A phenylalanine on one of the target's β-strands lay among methionine, leucine and isoleucine side chains at the binding site. The target was a single-stranded DNA-binding protein from Microascales, and the binder was a 74-residue minibinder. All structures and effects on binding were computed, not measured.

Target sequence: MSSFIARRSVIASISARAFSTTAPNNLARMNLIGHLAGTPEATATSNPNTEVIRYSVAISNGKDKPPSWFNVTALVSPEQSKKKDFLLGLAKGTMVHVDADASMASYKDNEGKNRTSLNIVQRSLEVLKRPKTEEIEQ

Starting binder sequence: DNKKGKSFEVVFIDPEDPDNYVSITPESGKGSLAFFEVAQFVLSKLGKNSKYKEEFDKAAKKVKEYEEEYKKNQ

This is the structural model for those sequences.
Amino acid sequence: MSSFIARRSVIASISARAFSTTAPNNLARMNLIGHLAGTPEATATSNPNTEVIRYSVAISNGKDKPPSWFNVTALVSPEQSKKKDFLLGLAKGTMVHVDADASMASYKDNEGKNRTSLNIVQRSLEVLKRPKTEEIEQ
Amino acid sequence: DNKKGKSFEVVFIDPEDPDNYVSITPESGKGSLAFFEVAQFVLSKLGKNSKYKEEFDKAAKKVKEYEEEYKKNQ
């Protein structure tokens, strides 16, 4: 069993069970464990009471393959300076668990083509492991 | 509530690389179109250039089958 699983390296599973539903919603729940592609960056919005912090989580596609990147957005208000400072202080390569809401949206790219994008909005982020090699390599 | 619709989930775990995990579940309500759209997009994204493309394609086919079953039961 273990040797067979090791040769495959990837397990995807799908299961079905009953929903408890009385109202429609247009969100999925998404959880990611992976590594930050860079330090999260804040961007002001037209709403002065809301800032957007954006970052990407790298998910491995196997050795020798480029990772898949998942762009995540966190919303912060001025009262949430502790949350903002925490996110902005995270280093590239930090291993994180992100719990988020996900949905699909349509937009036009820089070439005017219609595209769909995955919107991932952070509910929470937990640091699982901090990188140690970046200080040494400087 | 076992007479009401169905819940679905997608989970990606690589046992040789436990530092990576992706899951997608319905948030609530009626296993919404958002879940099926997000799941299909994510499986396609993870499978692109992956050495495990076959597993992702198989999972995407299953998601499509569940979407069709879900639409029949609406």

In the starting model, the binder's second strand paired with target R29, N31 and I33, and its first helix covered that phenylalanine, F70, along with target M104 and L118. Its first strand and second helix met the target's N-terminal segment. Each design was built on the best design so far and compared with it.

## Design 1: S7L, I13V, Y21F, K51H

Binder S7, I13 and Y21 formed backbone hydrogen bonds with target R17, I11 and I33, respectively, while K51 grazed target N61 and K65. This set was predicted to underperform the starting design by a wide margin. No reliable binding pose emerged, and no single substitution could be blamed.

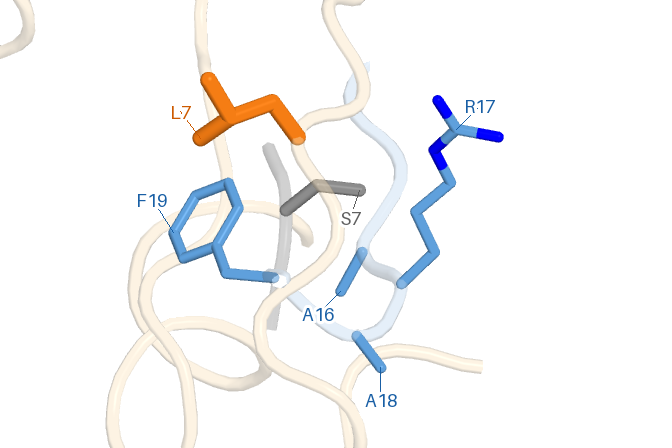
S7L is overlaid on the earlier pose near target R17 and F19, with the old side chain gray, the new one orange and target residues blue. In every panel, a dashed line is a polar contact in that particular model; the text counts only contacts that most of the models share.

## Design 2: D19Y, I24Q, T25I, V38Q

Binder D19 touched target M95, I24 and T25 lay along target R29, and V38 sat against target A28, A102, S103, M104 and L118. Given these substitutions, the binder was expected to bind far worse. It could not be placed with confidence, possibly because polar glutamines replaced two hydrophobic side chains.

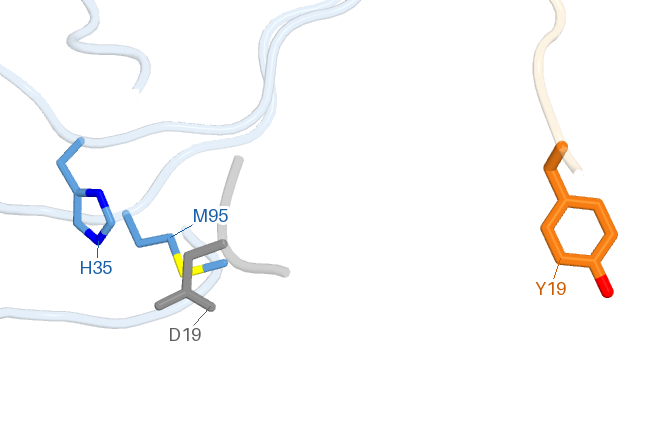
D19Y is overlaid on the earlier pose near target H35 and M95.

## Design 3: K6R

Binder K6, in a loop, brushed target R17 and F19. The predicted outcome for K6R was a wash, and lysine was retained. The pose shifted, and arginine only grazed target S15, consistent with a peripheral position.

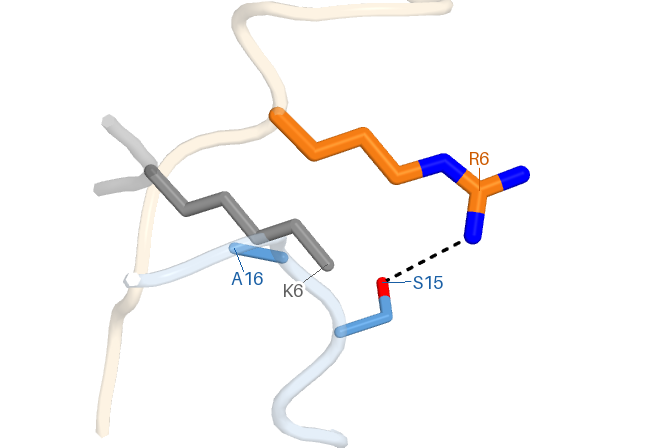
K6R appears near target S15 and A16, with the old binder overlaid on the new pose.

## Design 4: K30F

Binder loop residue K30 made glancing contact with target F19, T21 and A23. With K30F, the binder was modelled as an essentially unchanged partner, and the substitution was dropped. Phenylalanine rested on target S20, while binder D17 lost its hydrogen bond to target S60, perhaps offsetting any benefit.

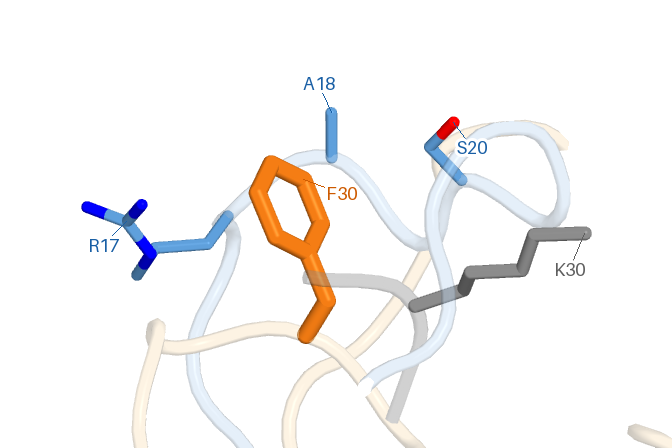
K30F appears near target R17, A18 and S20, with the old binder overlaid on the new pose.

## Design 5: G5P, Y21F, I24L, V38I

Binder G5 lightly touched target A18 and F19, and I24 skimmed target A28 to M30. Binder Y21 lay on target I33, and V38 on the patch around target M104. The computed verdict was a large loss. No dependable pose remained. Although three substitutions were conservative, the missing hydroxyl, altered aliphatic shapes or rigid proline could each have disturbed the fit.

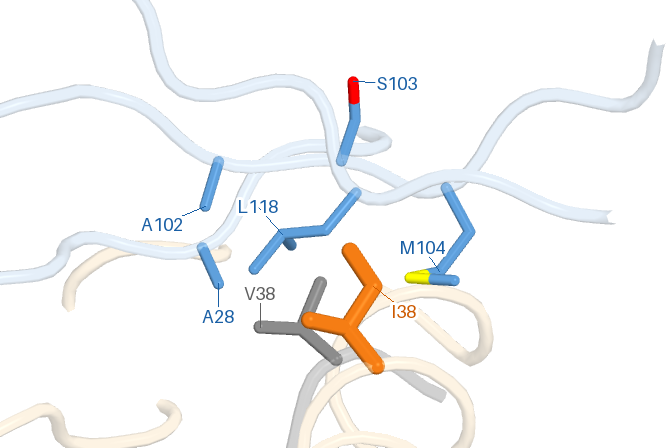
V38I is overlaid on the earlier pose among target A28, A102, M104 and L118.

## Design 6: Y66F

Binder Y66, on the second helix, leaned against target I14. Y66F was predicted to match the best design so far and was not kept. Phenylalanine preserved the contact, suggesting that the hydroxyl added little.

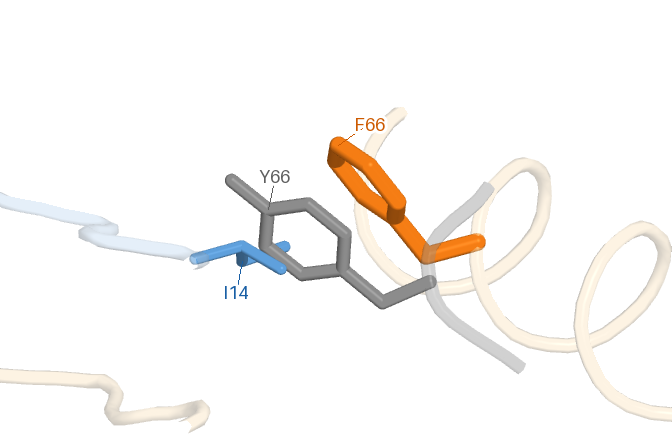
Y66F is shown beside target I14.

## Design 7: V22T

Binder V22, on the second strand, nestled against target L32 and I59. With V22T, the binder was expected to bind far worse. No reliable pose was found. Threonine has nearly the shape of valine but exchanges a methyl for a hydroxyl, so the likely cost was burying a polar group between hydrophobic side chains that could not hydrogen-bond to it.

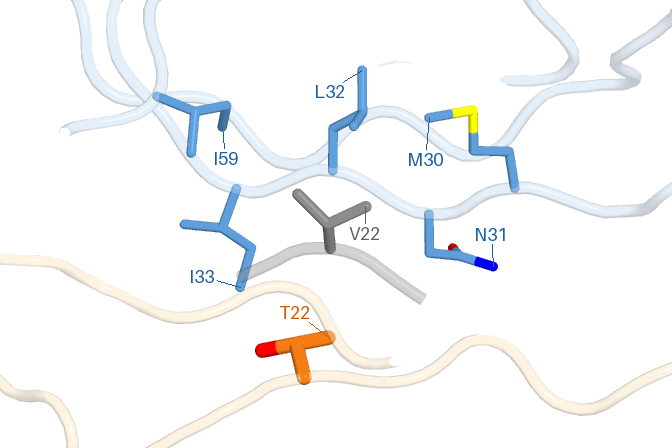
V22T is overlaid on the earlier pose near target L32 and I59.

## Design 8: G31K

Binder loop residue G31 had no persistent target contact. The modelled outcome for G31K was neither gain nor loss, so glycine stayed. Although the pose shifted, lysine also found no steady partner, which probably explained the tolerance.

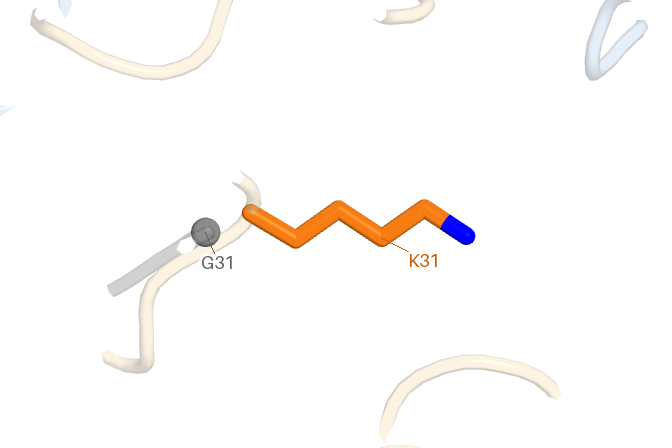
G31K appears with the old binder overlaid on the new pose and no target residue close enough to draw.

## Design 9: F56Y

Binder F56, on the second helix, did not consistently reach the target. Introducing F56Y left predicted binding about the same, and it was not adopted. Tyrosine likewise made no lasting contact. Elsewhere, binder N49 gained a hydrogen bond to the backbone of target P67, without evident benefit.

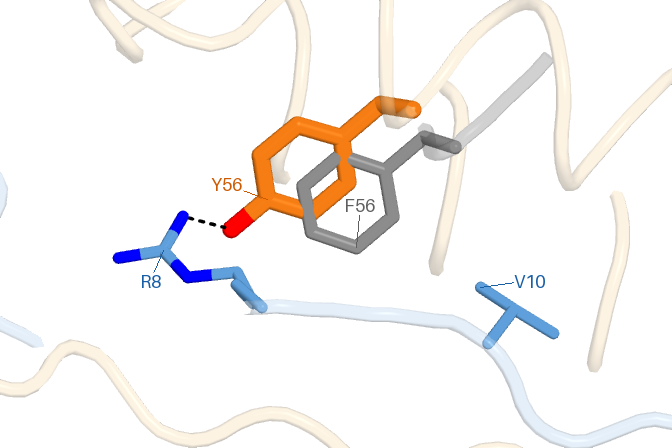
F56Y is shown near target R8 and V10.

## Design 10: G29P

Binder G29, in the loop between the second strand and first helix, skimmed target F19, T21 and A23. The computed verdict on G29P was a gain, and it was carried forward. Proline settled against target F19. Its ring probably offered a nonpolar surface to the aromatic side chain, and it may also have stiffened the loop, lowering the cost of ordering it on binding.

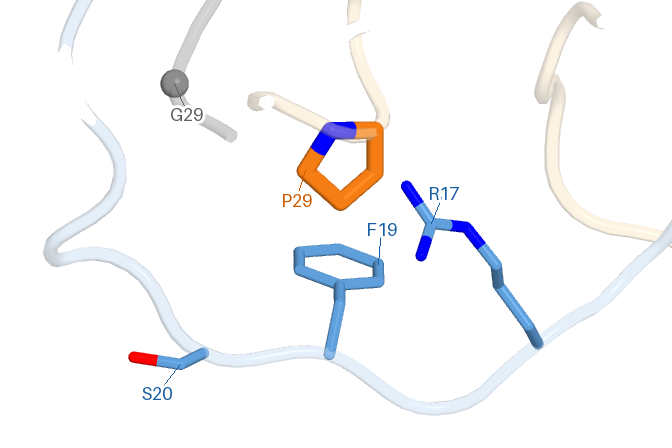
G29P appears near target R17, F19 and S20, with the old binder overlaid on the new pose.

## Design 11: V11L, Y21I, V22L, V42W

Binder V11 grazed target V10 and I11, Y21 and V22 covered target L32, I33 and I59, and V42 met target M30 and F70. The set was predicted to fall far short of the G29P design. It gave no trustworthy pose. Crowding by the larger residues at 22 and 42 was plausible, but the loss of tyrosine could also have contributed.

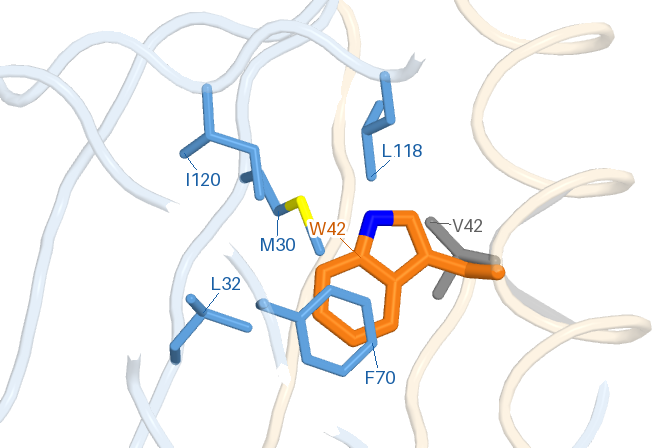
V42W is overlaid on the earlier pose near target M30, L32, F70 and L118.

## Design 12: G5F, V10L, S32F, L46W

Binder G5 and V10 lacked steady contacts, S32 brushed target N25 and L27, and L46 lay against target I59 and F70. With these substitutions, the binder was expected to bind worse. In a shifted pose, tryptophan met target F4 and F70 but not I59, and the other new residues made no stable contacts. Binder V22 gained target F70, while several contacts disappeared, including binder V38 with target A28. The bulky indole may have displaced the helix, although its effect was not isolated.

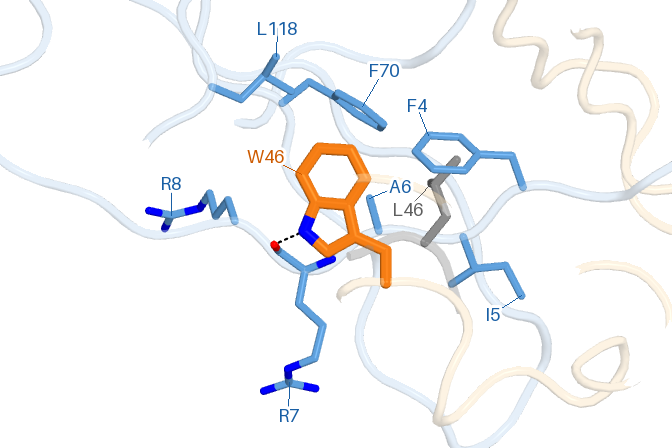
L46W is shown near target F4, F70 and L118.

## Design 13: V11H, E27K, S32A, S50A

Binder E27 touched target L27 and A28 and formed a salt bridge with target R123, close to the like-charged D101. Binder V11, S32 and S50 made only marginal contacts. The predicted outcome was a large loss. The binder could not be reliably positioned. Reversing the charge beside target R123 was a plausible cause, though inseparable from the other substitutions.

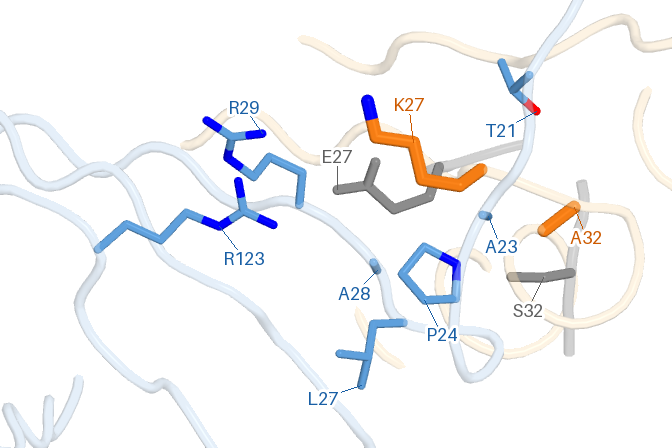
E27K and S32A are shown near target L27, A28, R29 and R123.

## Design 14: L46F

Binder L46, on the first helix, contacted target I59 and F70. L46F made the binder a looser predicted partner. Phenylalanine kept both contacts and added target S68, and binder I24 gained target M30. However, binder V42 lost M30, and K45 no longer rested on target F70. As with tryptophan, a larger ring may have unseated neighbouring helix residues.

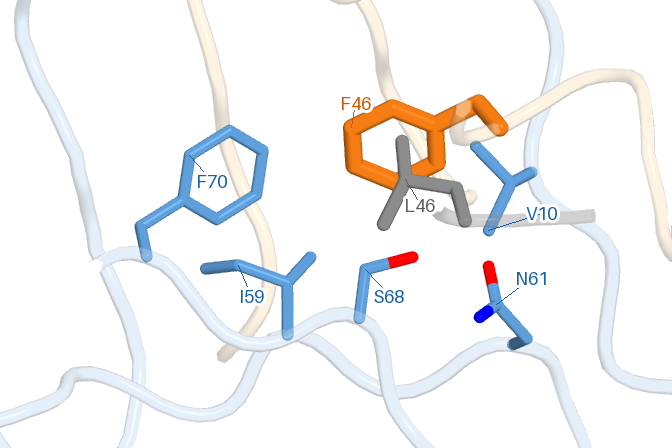
L46F is shown near target I59, S68 and F70.

## Design 15: G5N, V11T, F12W, K30Q

On the binder's first strand, V11 grazed target V10 and I11, and F12 rested on target V10. Binder G5 and K30 had no steady partners. The computed verdict was a gain, and all four substitutions were carried forward with G29P. Tryptophan only brushed target I59, and the others made no persistent contact, so the contacts did not explain the improvement.

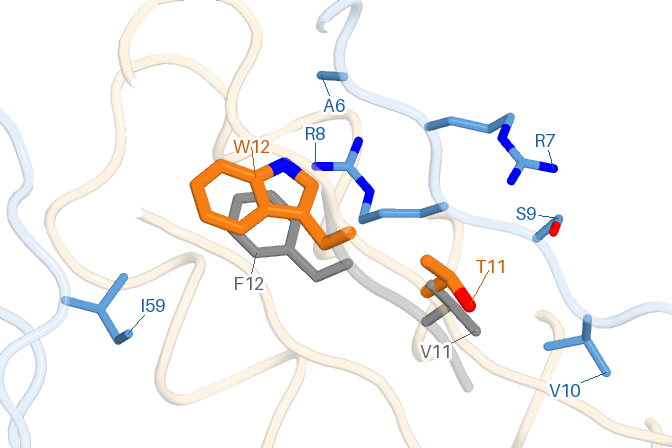
F12W and V11T are shown near target R8, S9, V10 and I59.

## Design 16: Y21L, F41Y, N49H, E55K

Binder Y21 lay on target N31 and I33, F41 on target M104 and L118, and N49 on target N61 and P66. Binder E55 had no regular contact. The set was predicted to underperform the best design so far severely. No credible pose resulted. Removing the ring at 21 or bringing a hydroxyl to the hydrophobic contact at 41 may have contributed.

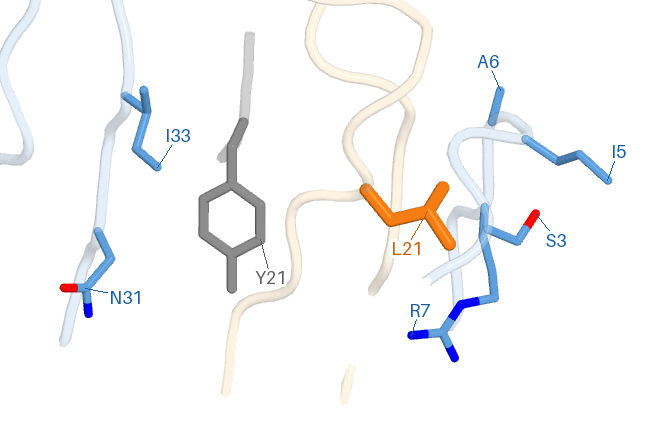
Y21L is overlaid on the earlier pose near target N31 and I33.

## Design 17: K45M

Binder K45, on the first helix, lay against target F70 and hydrogen-bonded to the backbone of target W69. Given K45M, the binder was expected to bind about equally well, and lysine was retained. Methionine lost the hydrogen bond but kept F70, which binder V22 now also touched. Nonpolar packing may have compensated, or the bond may have mattered little.

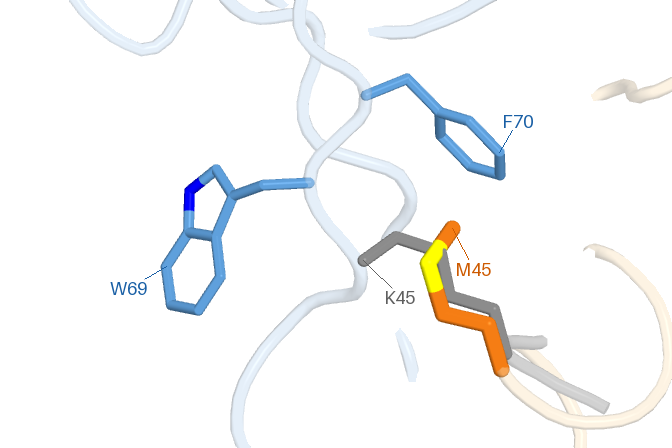
K45M is shown beside target W69 and F70.

## The best design and the target's preferences

Design 15 was the best overall. It carried G5N, V11T, F12W, G29P and K30Q and was predicted to bind better than the start, with a confidently modelled interface.

Final binder sequence: DNKKNKSFEVTWIDPEDPDNYVSITPESPQGSLAFFEVAQFVLSKLGKNSKYKEEFDKAAKKVKEYEEEYKKNQ

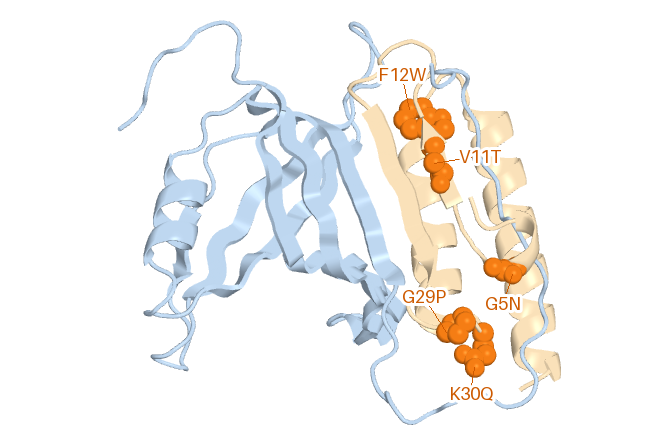
The final complex is shown with the target pale blue, the binder pale orange and side chains that differ from the start as orange spheres.

The predictions favored a binder that paired its second strand with target R29 to I33, through the backbones of Y21, S23 and T25, and covered the adjacent hydrophobic surface with helix residues V38, F41, V42 and L46. Single substitutions gave the clearest guidance: nonpolar valine over threonine at 22, leucine over an aromatic ring at 46, and proline over glycine at 29.

Combined substitutions gave weaker support for keeping tyrosine at 21, compact valines at 38 and 42, phenylalanine at 41, and glutamate at 27, which ended in salt bridges with target R29 and R123. The substitutions at 5, 11, 12 and 30 were favored as a group, while those tried at 6, 31, 45, 56 and 66 made little difference. Overall, the predictions favored preserving the fit of the central strand and helix, avoiding added polarity or bulk where they met the hydrophobic surface, and seeking gains at the margins.